Scientist: How does a binder cover a greasy patch ringed with charges without leaving those charges stranded? That is the problem at this site on a glycosyltransferase 2-like domain-containing protein from unclassified Candidatus Omnitrophota.

The target sequence is MDLSVVIPLYNARCIVENSVRRLTSVLDDRHLDYEILLRDDGSADGTKELLDGVSRTFPAVRWSHNPVNSGLGATLRALWQEAKGEYIIYCDCDLPFSEKIIPILWEEIQDSDIVVASRYKGGMQSYIRPLRRLTSRIYYIFCKGLFHTTVSDLGSGSVAVRKDALRKLELKAKGFDIHIEFYVKAQRAGLFIKEIAAEAVEERGGSFCLWKHGLRVVWQTLRLRWEL

The starting minibinder is MLDDLSEVRRRVYERLRRFFNNDDYVFYIDNDSRDGGHGIRYVYVYVYERDGDGDYVLVAIIRVYVDDDGTLFFVWRYDARRRRRWRRR

Predicted structure:
Amino acid sequence: MDLSVVIPLYNARCIVENSVRRLTSVLDDRHLDYEILLRDDGSADGTKELLDGVSRTFPAVRWSHNPVNSGLGATLRALWQEAKGEYIIYCDCDLPFSEKIIPILWEEIQDSDIVVASRYKGGMQSYIRPLRRLTSRIYYIFCKGLFHTTVSDLGSGSVAVRKDALRKLELKAKGFDIHIEFYVKAQRAGLFIKEIAAEAVEERGGSFCLWKHGLRVVWQTLRLRWEL
Amino acid sequence: MLDDLSEVRRRVYERLRRFFNNDDYVFYIDNDSRDGGHGIRYVYVYVYERDGDGDYVLVAIIRVYVDDDGTLFFVWRYDARRRRRWRRR
């Protein structure tokens, strides 16, 4: 198994099949031995009930579920444990960098340990609302000061990692703080992290909004600093 | 539409000025796209900065992937500005 694409799902009923179709299209053209792993995090909108049909339509797809909403970190860690690929690409279901980033992540991971698509490197995100850019930059500066991270998009929805490198990180975070834990532990382990500057697509997507999750995200980040 | 390499180079240059936005930067962009395998095409960009002595110093090497619809993805292969900031710590 060359590649596992892992996708956490939460209330993704309207988008999951189309996203899988787009991913399958770019991956089939590559002649790779691949799988797509879907994990439902306790959706309430009928997402889980679609997944048998998706796996029948797309032979490379497997799926699993959390019995209740358990958080992004718990869902990703379960997906990473289930992944059989030598390389793993985490991808948000709304494909924030489109499916076209996948071949590039595959190419760039061959000489790296981790490859991150970044919305914010070099100011690439002209269609992101100015307030969201400001709040994300403030959060980036906060995390950089707290953990000395070098990654410009700590909440990137498209990340490639070599499975043997991932296995050594012993990740424990259950929520959004999984991203920070991942990069901090990767940096401390001396892993080579590469960034791709890319425009994000925010069509039909849930976008991360610091305003709606601000205090919880800040608290999780401070707690993580205490634990690291 | 964006099989035309001179249009690709124009769009790459336009985007580079967003990363490197003063007159001290000079760009060399590959004349031809390179085959990255598996249907991927890319060009290299070499970024030079004029130093205080008037010499040009290589400060970045960027691989730019080009998709069939003209979407561009920028990967830093070398970035002297980030390396200098890290070494000061």

Colleague: Its strands lie against a target helix carrying Ile104 and Glu108, and its Phe74 makes a backbone hydrogen bond with the target's Ala197. Every structure and change in binding here is computed, not measured. Each trial is compared with the reference, the best design so far.

Scientist: What happens when the binder's Phe20 goes to Tyr and Arg81 to Tyr?

Colleague: Predicted affinity is higher, so this becomes the reference. Both positions lie in loops, and neither holds a lasting contact with the target before or after. The contacts don't explain the gain or say which mutation matters.

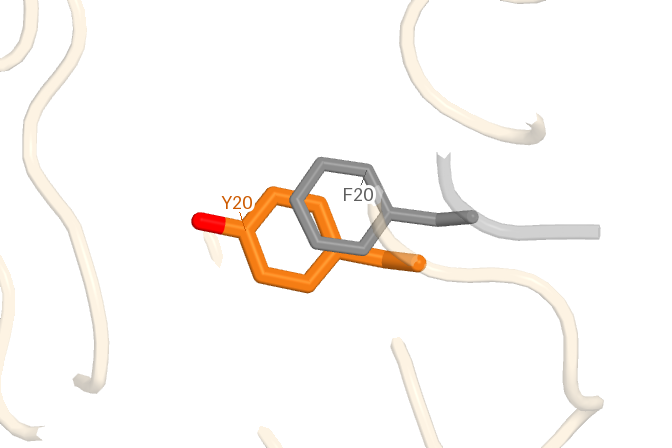
Phe20 to Tyr, with the old side chain gray and the new one orange; target residues, blue in the close-ups, are too distant to appear here. Here and below, any dashes link polar atoms that lie close in one sampled model; the text counts only contacts that most of the models share.

Scientist: And Ile40 to Leu with Arg82 to Tyr?

Colleague: The pair is predicted to bind worse and is dropped. In the binder's third strand, Ile40 rests on the target's Lys100 and Pro103, whereas Leu shifts to Ile104. Tyr82 replaces a loop charge near the target's Lys121 and hydrogen-bonds to the backbone of Ile193. Meanwhile, binder Tyr65 loses its packing against Glu108, and binder Phe73 against Ile196. That loosening may outweigh the new bond, though either mutation could cause it.

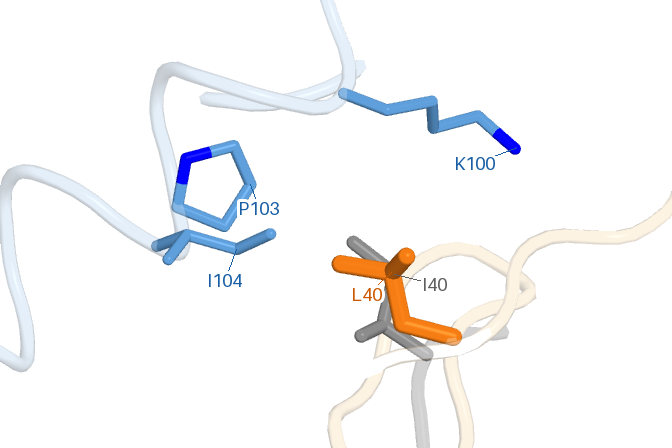
Ile40 to Leu, beside the target's Lys100, Pro103 and Ile104.

Scientist: What about Ile62 to Phe, in the fourth strand?

Colleague: It underperforms badly in silico, with no reliable placement on the target. Ile62 has no persistent target contact to lose. A bulky ring might disturb the binder's own packing, but that is a guess.

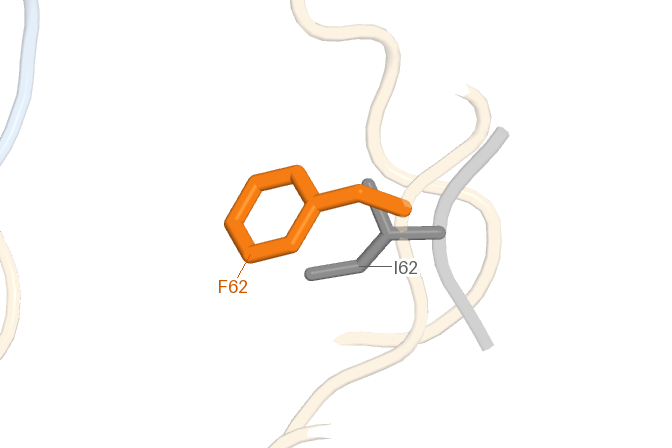
Ile62 to Phe, with no target residue near enough to draw.

Scientist: How does its neighbor fare, Arg63 to Phe?

Colleague: That is predicted to weaken binding greatly. In the reference, Arg63 forms salt bridges with Glu107 and Glu108 on the target helix. The variant's position is uncertain, but a phenyl ring offers carboxylates neither a positive charge nor a conventional hydrogen bond donor, which could account for the loss.

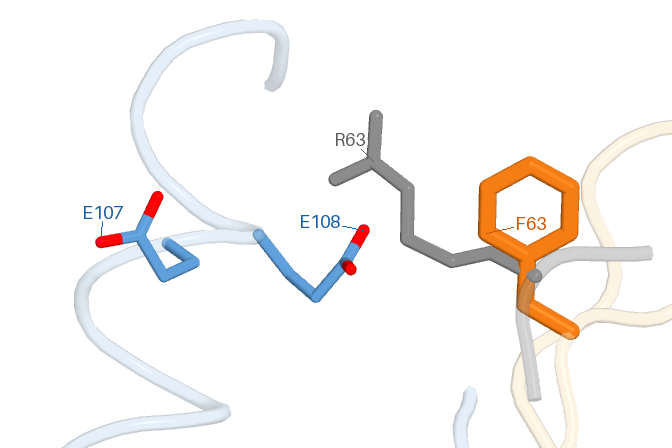
Arg63 to Phe, with the target's Glu107 and Glu108.

Scientist: Suppose Phe19 goes to His and Phe73 to Leu.

Colleague: Predicted affinity is much lower, and no convincing complex emerges. Phe19, in the binder's first helix, lies over the target's Lys121, Gly122, Met124 and Ala197. Phe73, in the fifth strand, sits among Ile101, Ile104, Ile196 and Ala198. His is more polar and Leu is smaller, so both could cover these surfaces less well. Their effects can't be separated.

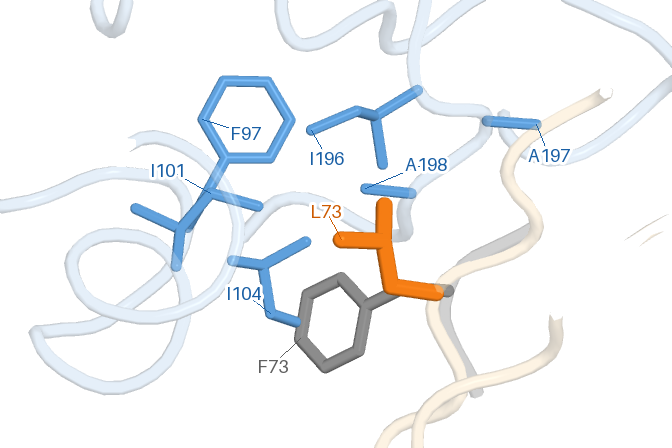
Phe73 to Leu, laid onto the earlier design's pose, with the target's Phe97, Ile101, Ile104, Ile196, Ala197 and Ala198.

Scientist: What do His38 to Lys and Leu72 to Trp do?

Colleague: Together they are expected to hurt, and the binding geometry becomes doubtful. From a binder loop, His38 touches the target's Asp29, Arg30 and Pro103, and hydrogen-bonds to Asp29 and the Val26 backbone. A flexible, positive Lys may fit poorly beside Arg30. Leu72, in the fifth strand, only grazes the target's Ala197 and Ala198, and Trp may be too large there. Either could be responsible.

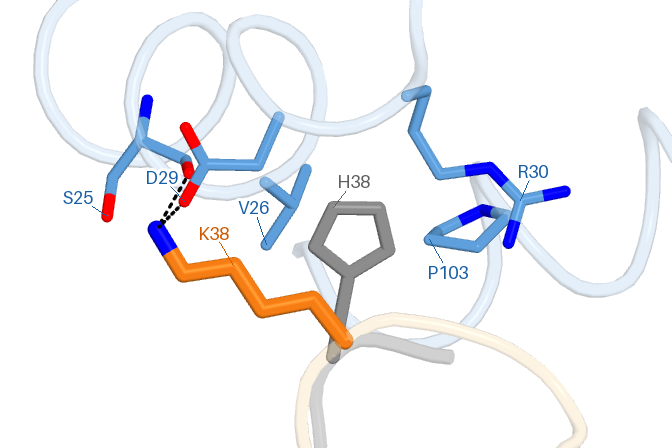
His38 to Lys, near the target's Ser25, Val26, Asp29, Arg30 and Pro103.

Scientist: And Trp86 to Tyr, in the binder's tail?

Colleague: Predicted binding is about the same, so the reference keeps Trp. The indole leans on the target's Gln187 and Ile193, while the smaller Tyr just brushes Phe192. Giving up that packing at no clear cost suggests that it contributes little.

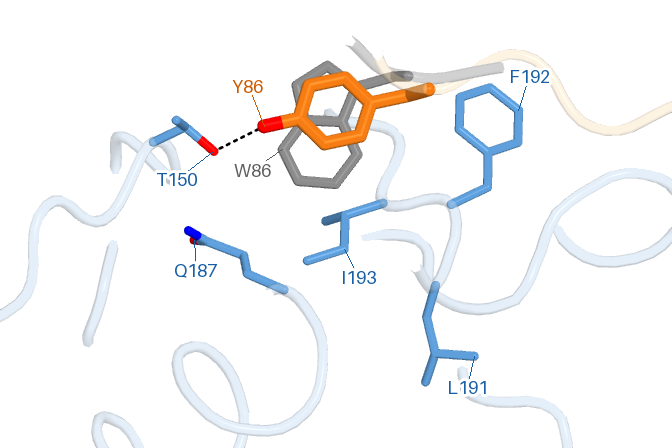
Trp86 to Tyr, with the target's Thr150, Gln187, Leu191, Phe192 and Ile193.

Scientist: How about Asp68 to Pro together with Arg77 to Met?

Colleague: This variant is predicted to bind far worse, and its placement can't be trusted. Asp68, in a binder loop, pairs with the target's Lys100. Arg77, in the fifth strand, pairs with Glu108 and Asp111, although it also lies near the positive Lys194. Neither replacement can make a salt bridge, and Pro also restricts the backbone. These are plausible costs, but their shares are unknown.

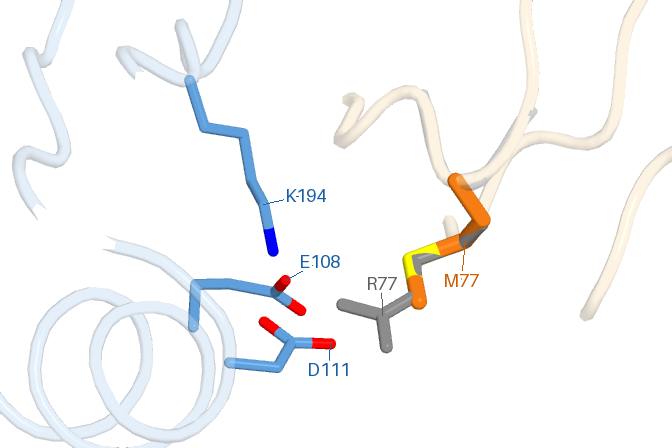
Arg77 to Met, laid onto the earlier design's pose, with the target's Glu108, Asp111 and Lys194.

Scientist: What if the only mutation is Arg77 to Asp?

Colleague: It underperforms in silico, again without a dependable pose. Reversing the charge removes the repulsion from the target's Lys194, but it would put a carboxylate near Glu108 and Asp111. I infer that pairing with those acids matters more than avoiding the lysine.

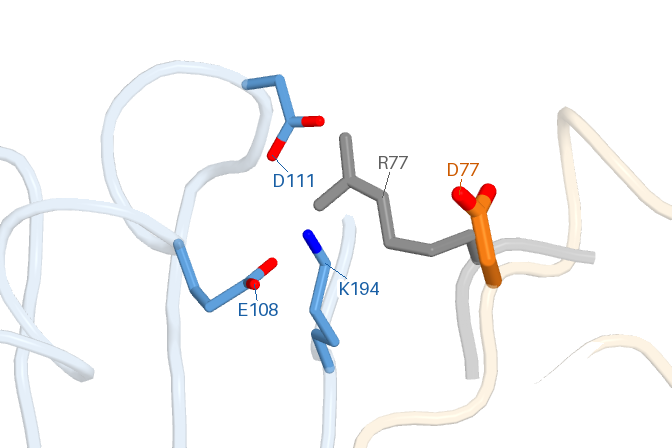
Arg77 to Asp, with the target's Glu108, Asp111 and Lys194.

Scientist: What comes of Phe73 to Tyr?

Colleague: It is predicted to strengthen binding, and Tyr73 joins the reference. The ring keeps the same target partners, Ile101, Ile104, Ile196 and Ala198, so the contacts don't reveal what the hydroxyl adds. An aromatic ring appears to suit this hydrophobic patch, which also fits the earlier variant containing Leu73.

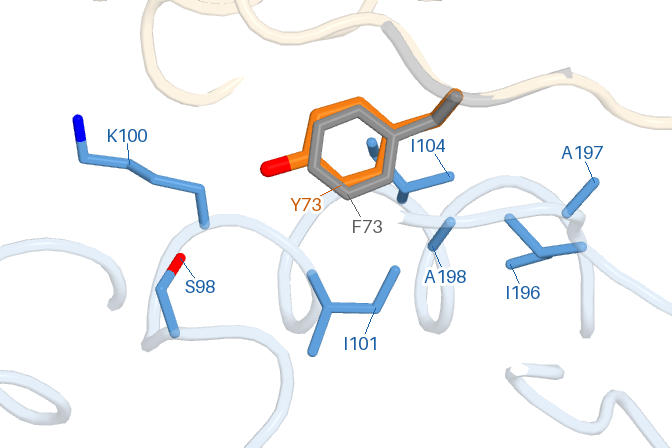
Phe73 to Tyr, among the target's Ser98, Lys100, Ile101, Ile104, Ile196, Ala197 and Ala198.

Scientist: And Arg18 to Pro with Arg63 to Trp?

Colleague: They are expected to hurt a great deal, leaving the docking unresolved. Arg18 only skims the target's Gly122 and Met124, but it lies in the binder's first helix, which Pro could break. Trp63, like Phe63, cannot keep the salt bridges to the target's Glu107 and Glu108. That fits a need for positive charge there, although the proline clouds the comparison.

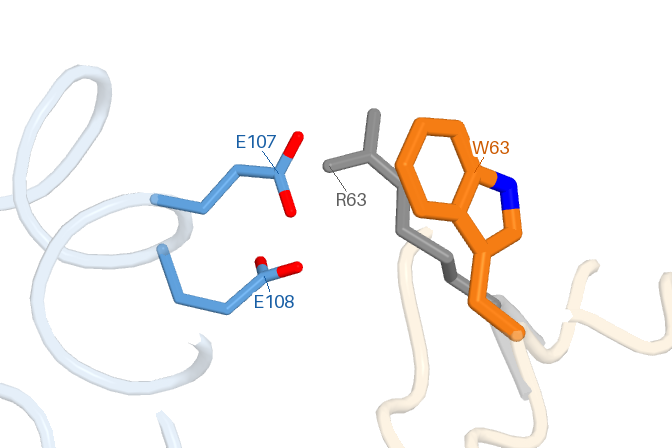
Arg63 to Trp, with the target's Glu107 and Glu108.

Scientist: What about Tyr65 to His with Arg82 to Leu?

Colleague: Predicted affinity is far lower, with no trustworthy arrangement of the chains. Tyr65, in the fourth strand, packs against the target's Ile104 and Glu108 and hydrogen-bonds to that glutamate. The shorter His may be unable to do both jobs. Leu82 removes a like charge near the target's Lys121, which sounds harmless, but this trial can't establish that.

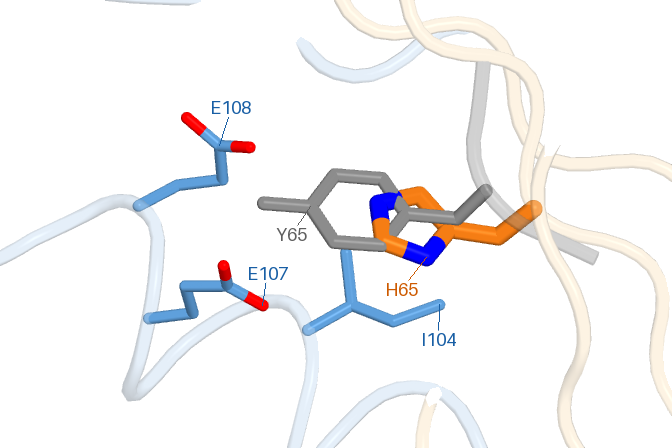
Tyr65 to His, with the target's Ile104, Glu107 and Glu108.

Scientist: And if Tyr65 to His comes with Val75 to Glu?

Colleague: That too is predicted to bind much worse, and the pose stays uncertain. Val75, in the fifth strand, nestles against the target's Glu108, Lys194 and Ile196. Glu could pair with the lysine, but it would bring negative charge close to Glu108 and a hydrophobic side chain. His65 is common to both variants, making it a suspect, though neither isolates it.

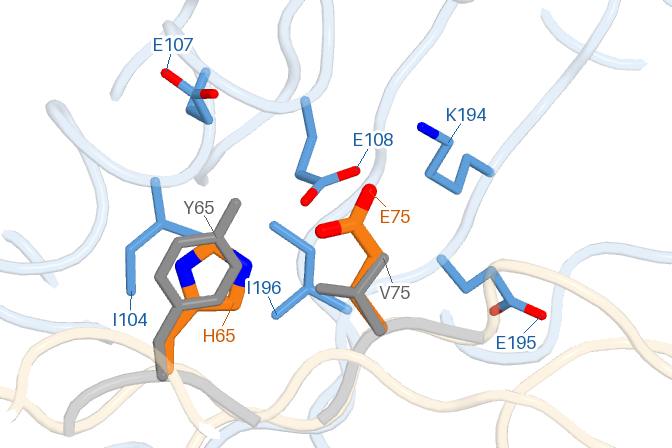
Val75 to Glu and Tyr65 to His, laid onto the earlier design's pose, with the target's Ile104, Glu107, Glu108, Lys194, Glu195 and Ile196.

Scientist: How do Arg15 to Gln and Gly36 to Phe fare?

Colleague: The pair outperforms the reference in silico and replaces it. In the first helix, Arg15 gives up its salt bridge with the target's Glu199, and Gln settles against Met124. In the second strand, Gly36 has no stable target contact, whereas Phe reaches Pro103, Ile104 and Glu107. Binder Ile40 trades Pro103 for Lys100, and binder Trp86 gains contact with Phe192. Covering more of the target helix is an appealing explanation, but the credit belongs to the pair.

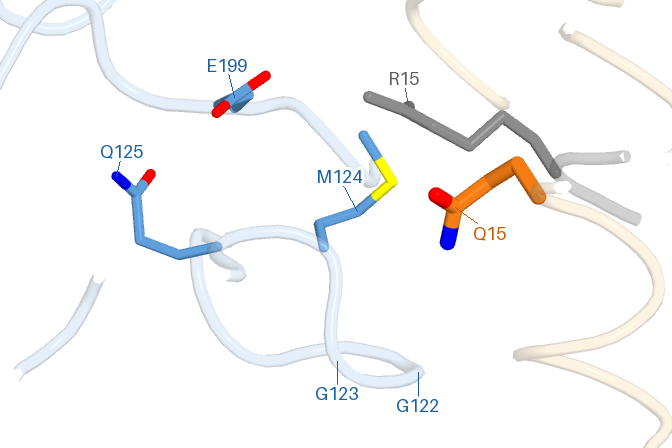
Arg15 to Gln, with the target's Gly122, Gly123, Met124, Gln125 and Glu199.

Scientist: What about His38 to Tyr with Arg82 to Asn?

Colleague: Predicted affinity is essentially unchanged, so neither is kept. In this reference, His38 touches the target's Val26 and Pro103. Tyr retains those, adds packing and a hydrogen bond with Arg30, and makes a backbone hydrogen bond to Lys100. Asn82 has no regular target partner, and binder Asp67 loses its packing on Lys100. The added contacts bring no evident net gain.

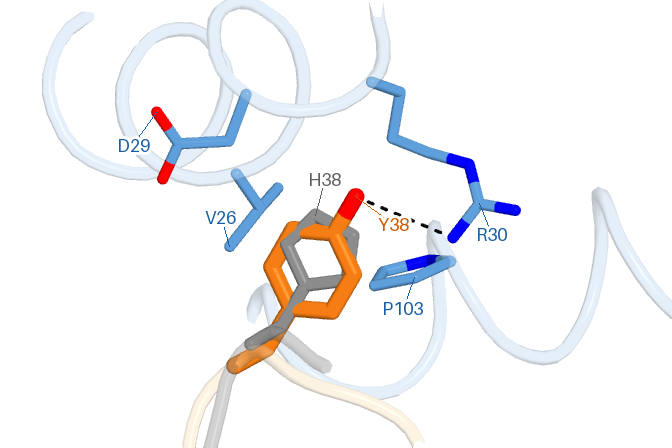
His38 to Tyr, with the target's Val26, Asp29, Arg30 and Pro103.

Scientist: And Arg82 to Asn by itself?

Colleague: It is expected neither to help nor to hurt, and the reference stays. The like charge near the target's Lys121 disappears, and binder His38 picks up contact with Asp29 and Arg30. The repulsion seems to cost little, perhaps because water screens it. This also suggests that Tyr38 is roughly neutral in the previous trial.

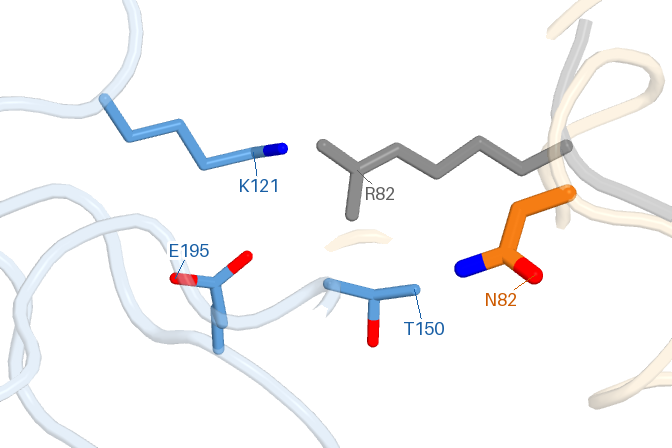
Arg82 to Asn, with the target's Lys121, Thr150 and Glu195.

Scientist: Which design comes out best overall?

Colleague: The one carrying Arg15 to Gln, Phe20 to Tyr, Gly36 to Phe, Phe73 to Tyr and Arg81 to Tyr. It is predicted to bind far better than the start, with a confidently modelled interface.

Its sequence is MLDDLSEVRRRVYEQLRRFYNNDDYVFYIDNDSRDFGHGIRYVYVYVYERDGDGDYVLVAIIRVYVDDDGTLYFVWRYDAYRRRRWRRR

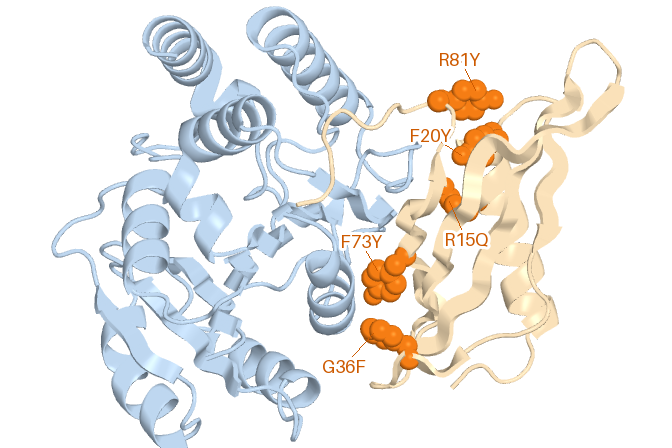
The final complex, with the target pale blue, the binder pale orange and the side chains that differ from the start as orange spheres.

Scientist: So what does this target want from a binder?

Colleague: The predictions favor a hydrophobic center with matched charges around it. Binder position 73 suits an aromatic, with Tyr preferred to Phe, against the target's Ile101, Ile104, Ile196 and Ala198. Arg at binder positions 63 and 77 meets the acidic group of Glu107, Glu108 and Asp111.

On evidence from paired mutations, they also favor the binder's Phe36 and Tyr65 over the target helix, Val75 against Ile196, Gln15 and Phe19 by Met124, and Asp68 opposite Lys100. The backbone bond from binder Phe74 to target Ala197 is present at both start and finish, though untested.

They argue against an aromatic at binder position 63, an acid at 77 and Phe at 62, and less certainly against His at 65 or Pro in the first helix. Binder positions 38, 82 and 86 tolerate some substitutions, but adding a contact or removing a like charge there does not by itself raise predicted affinity.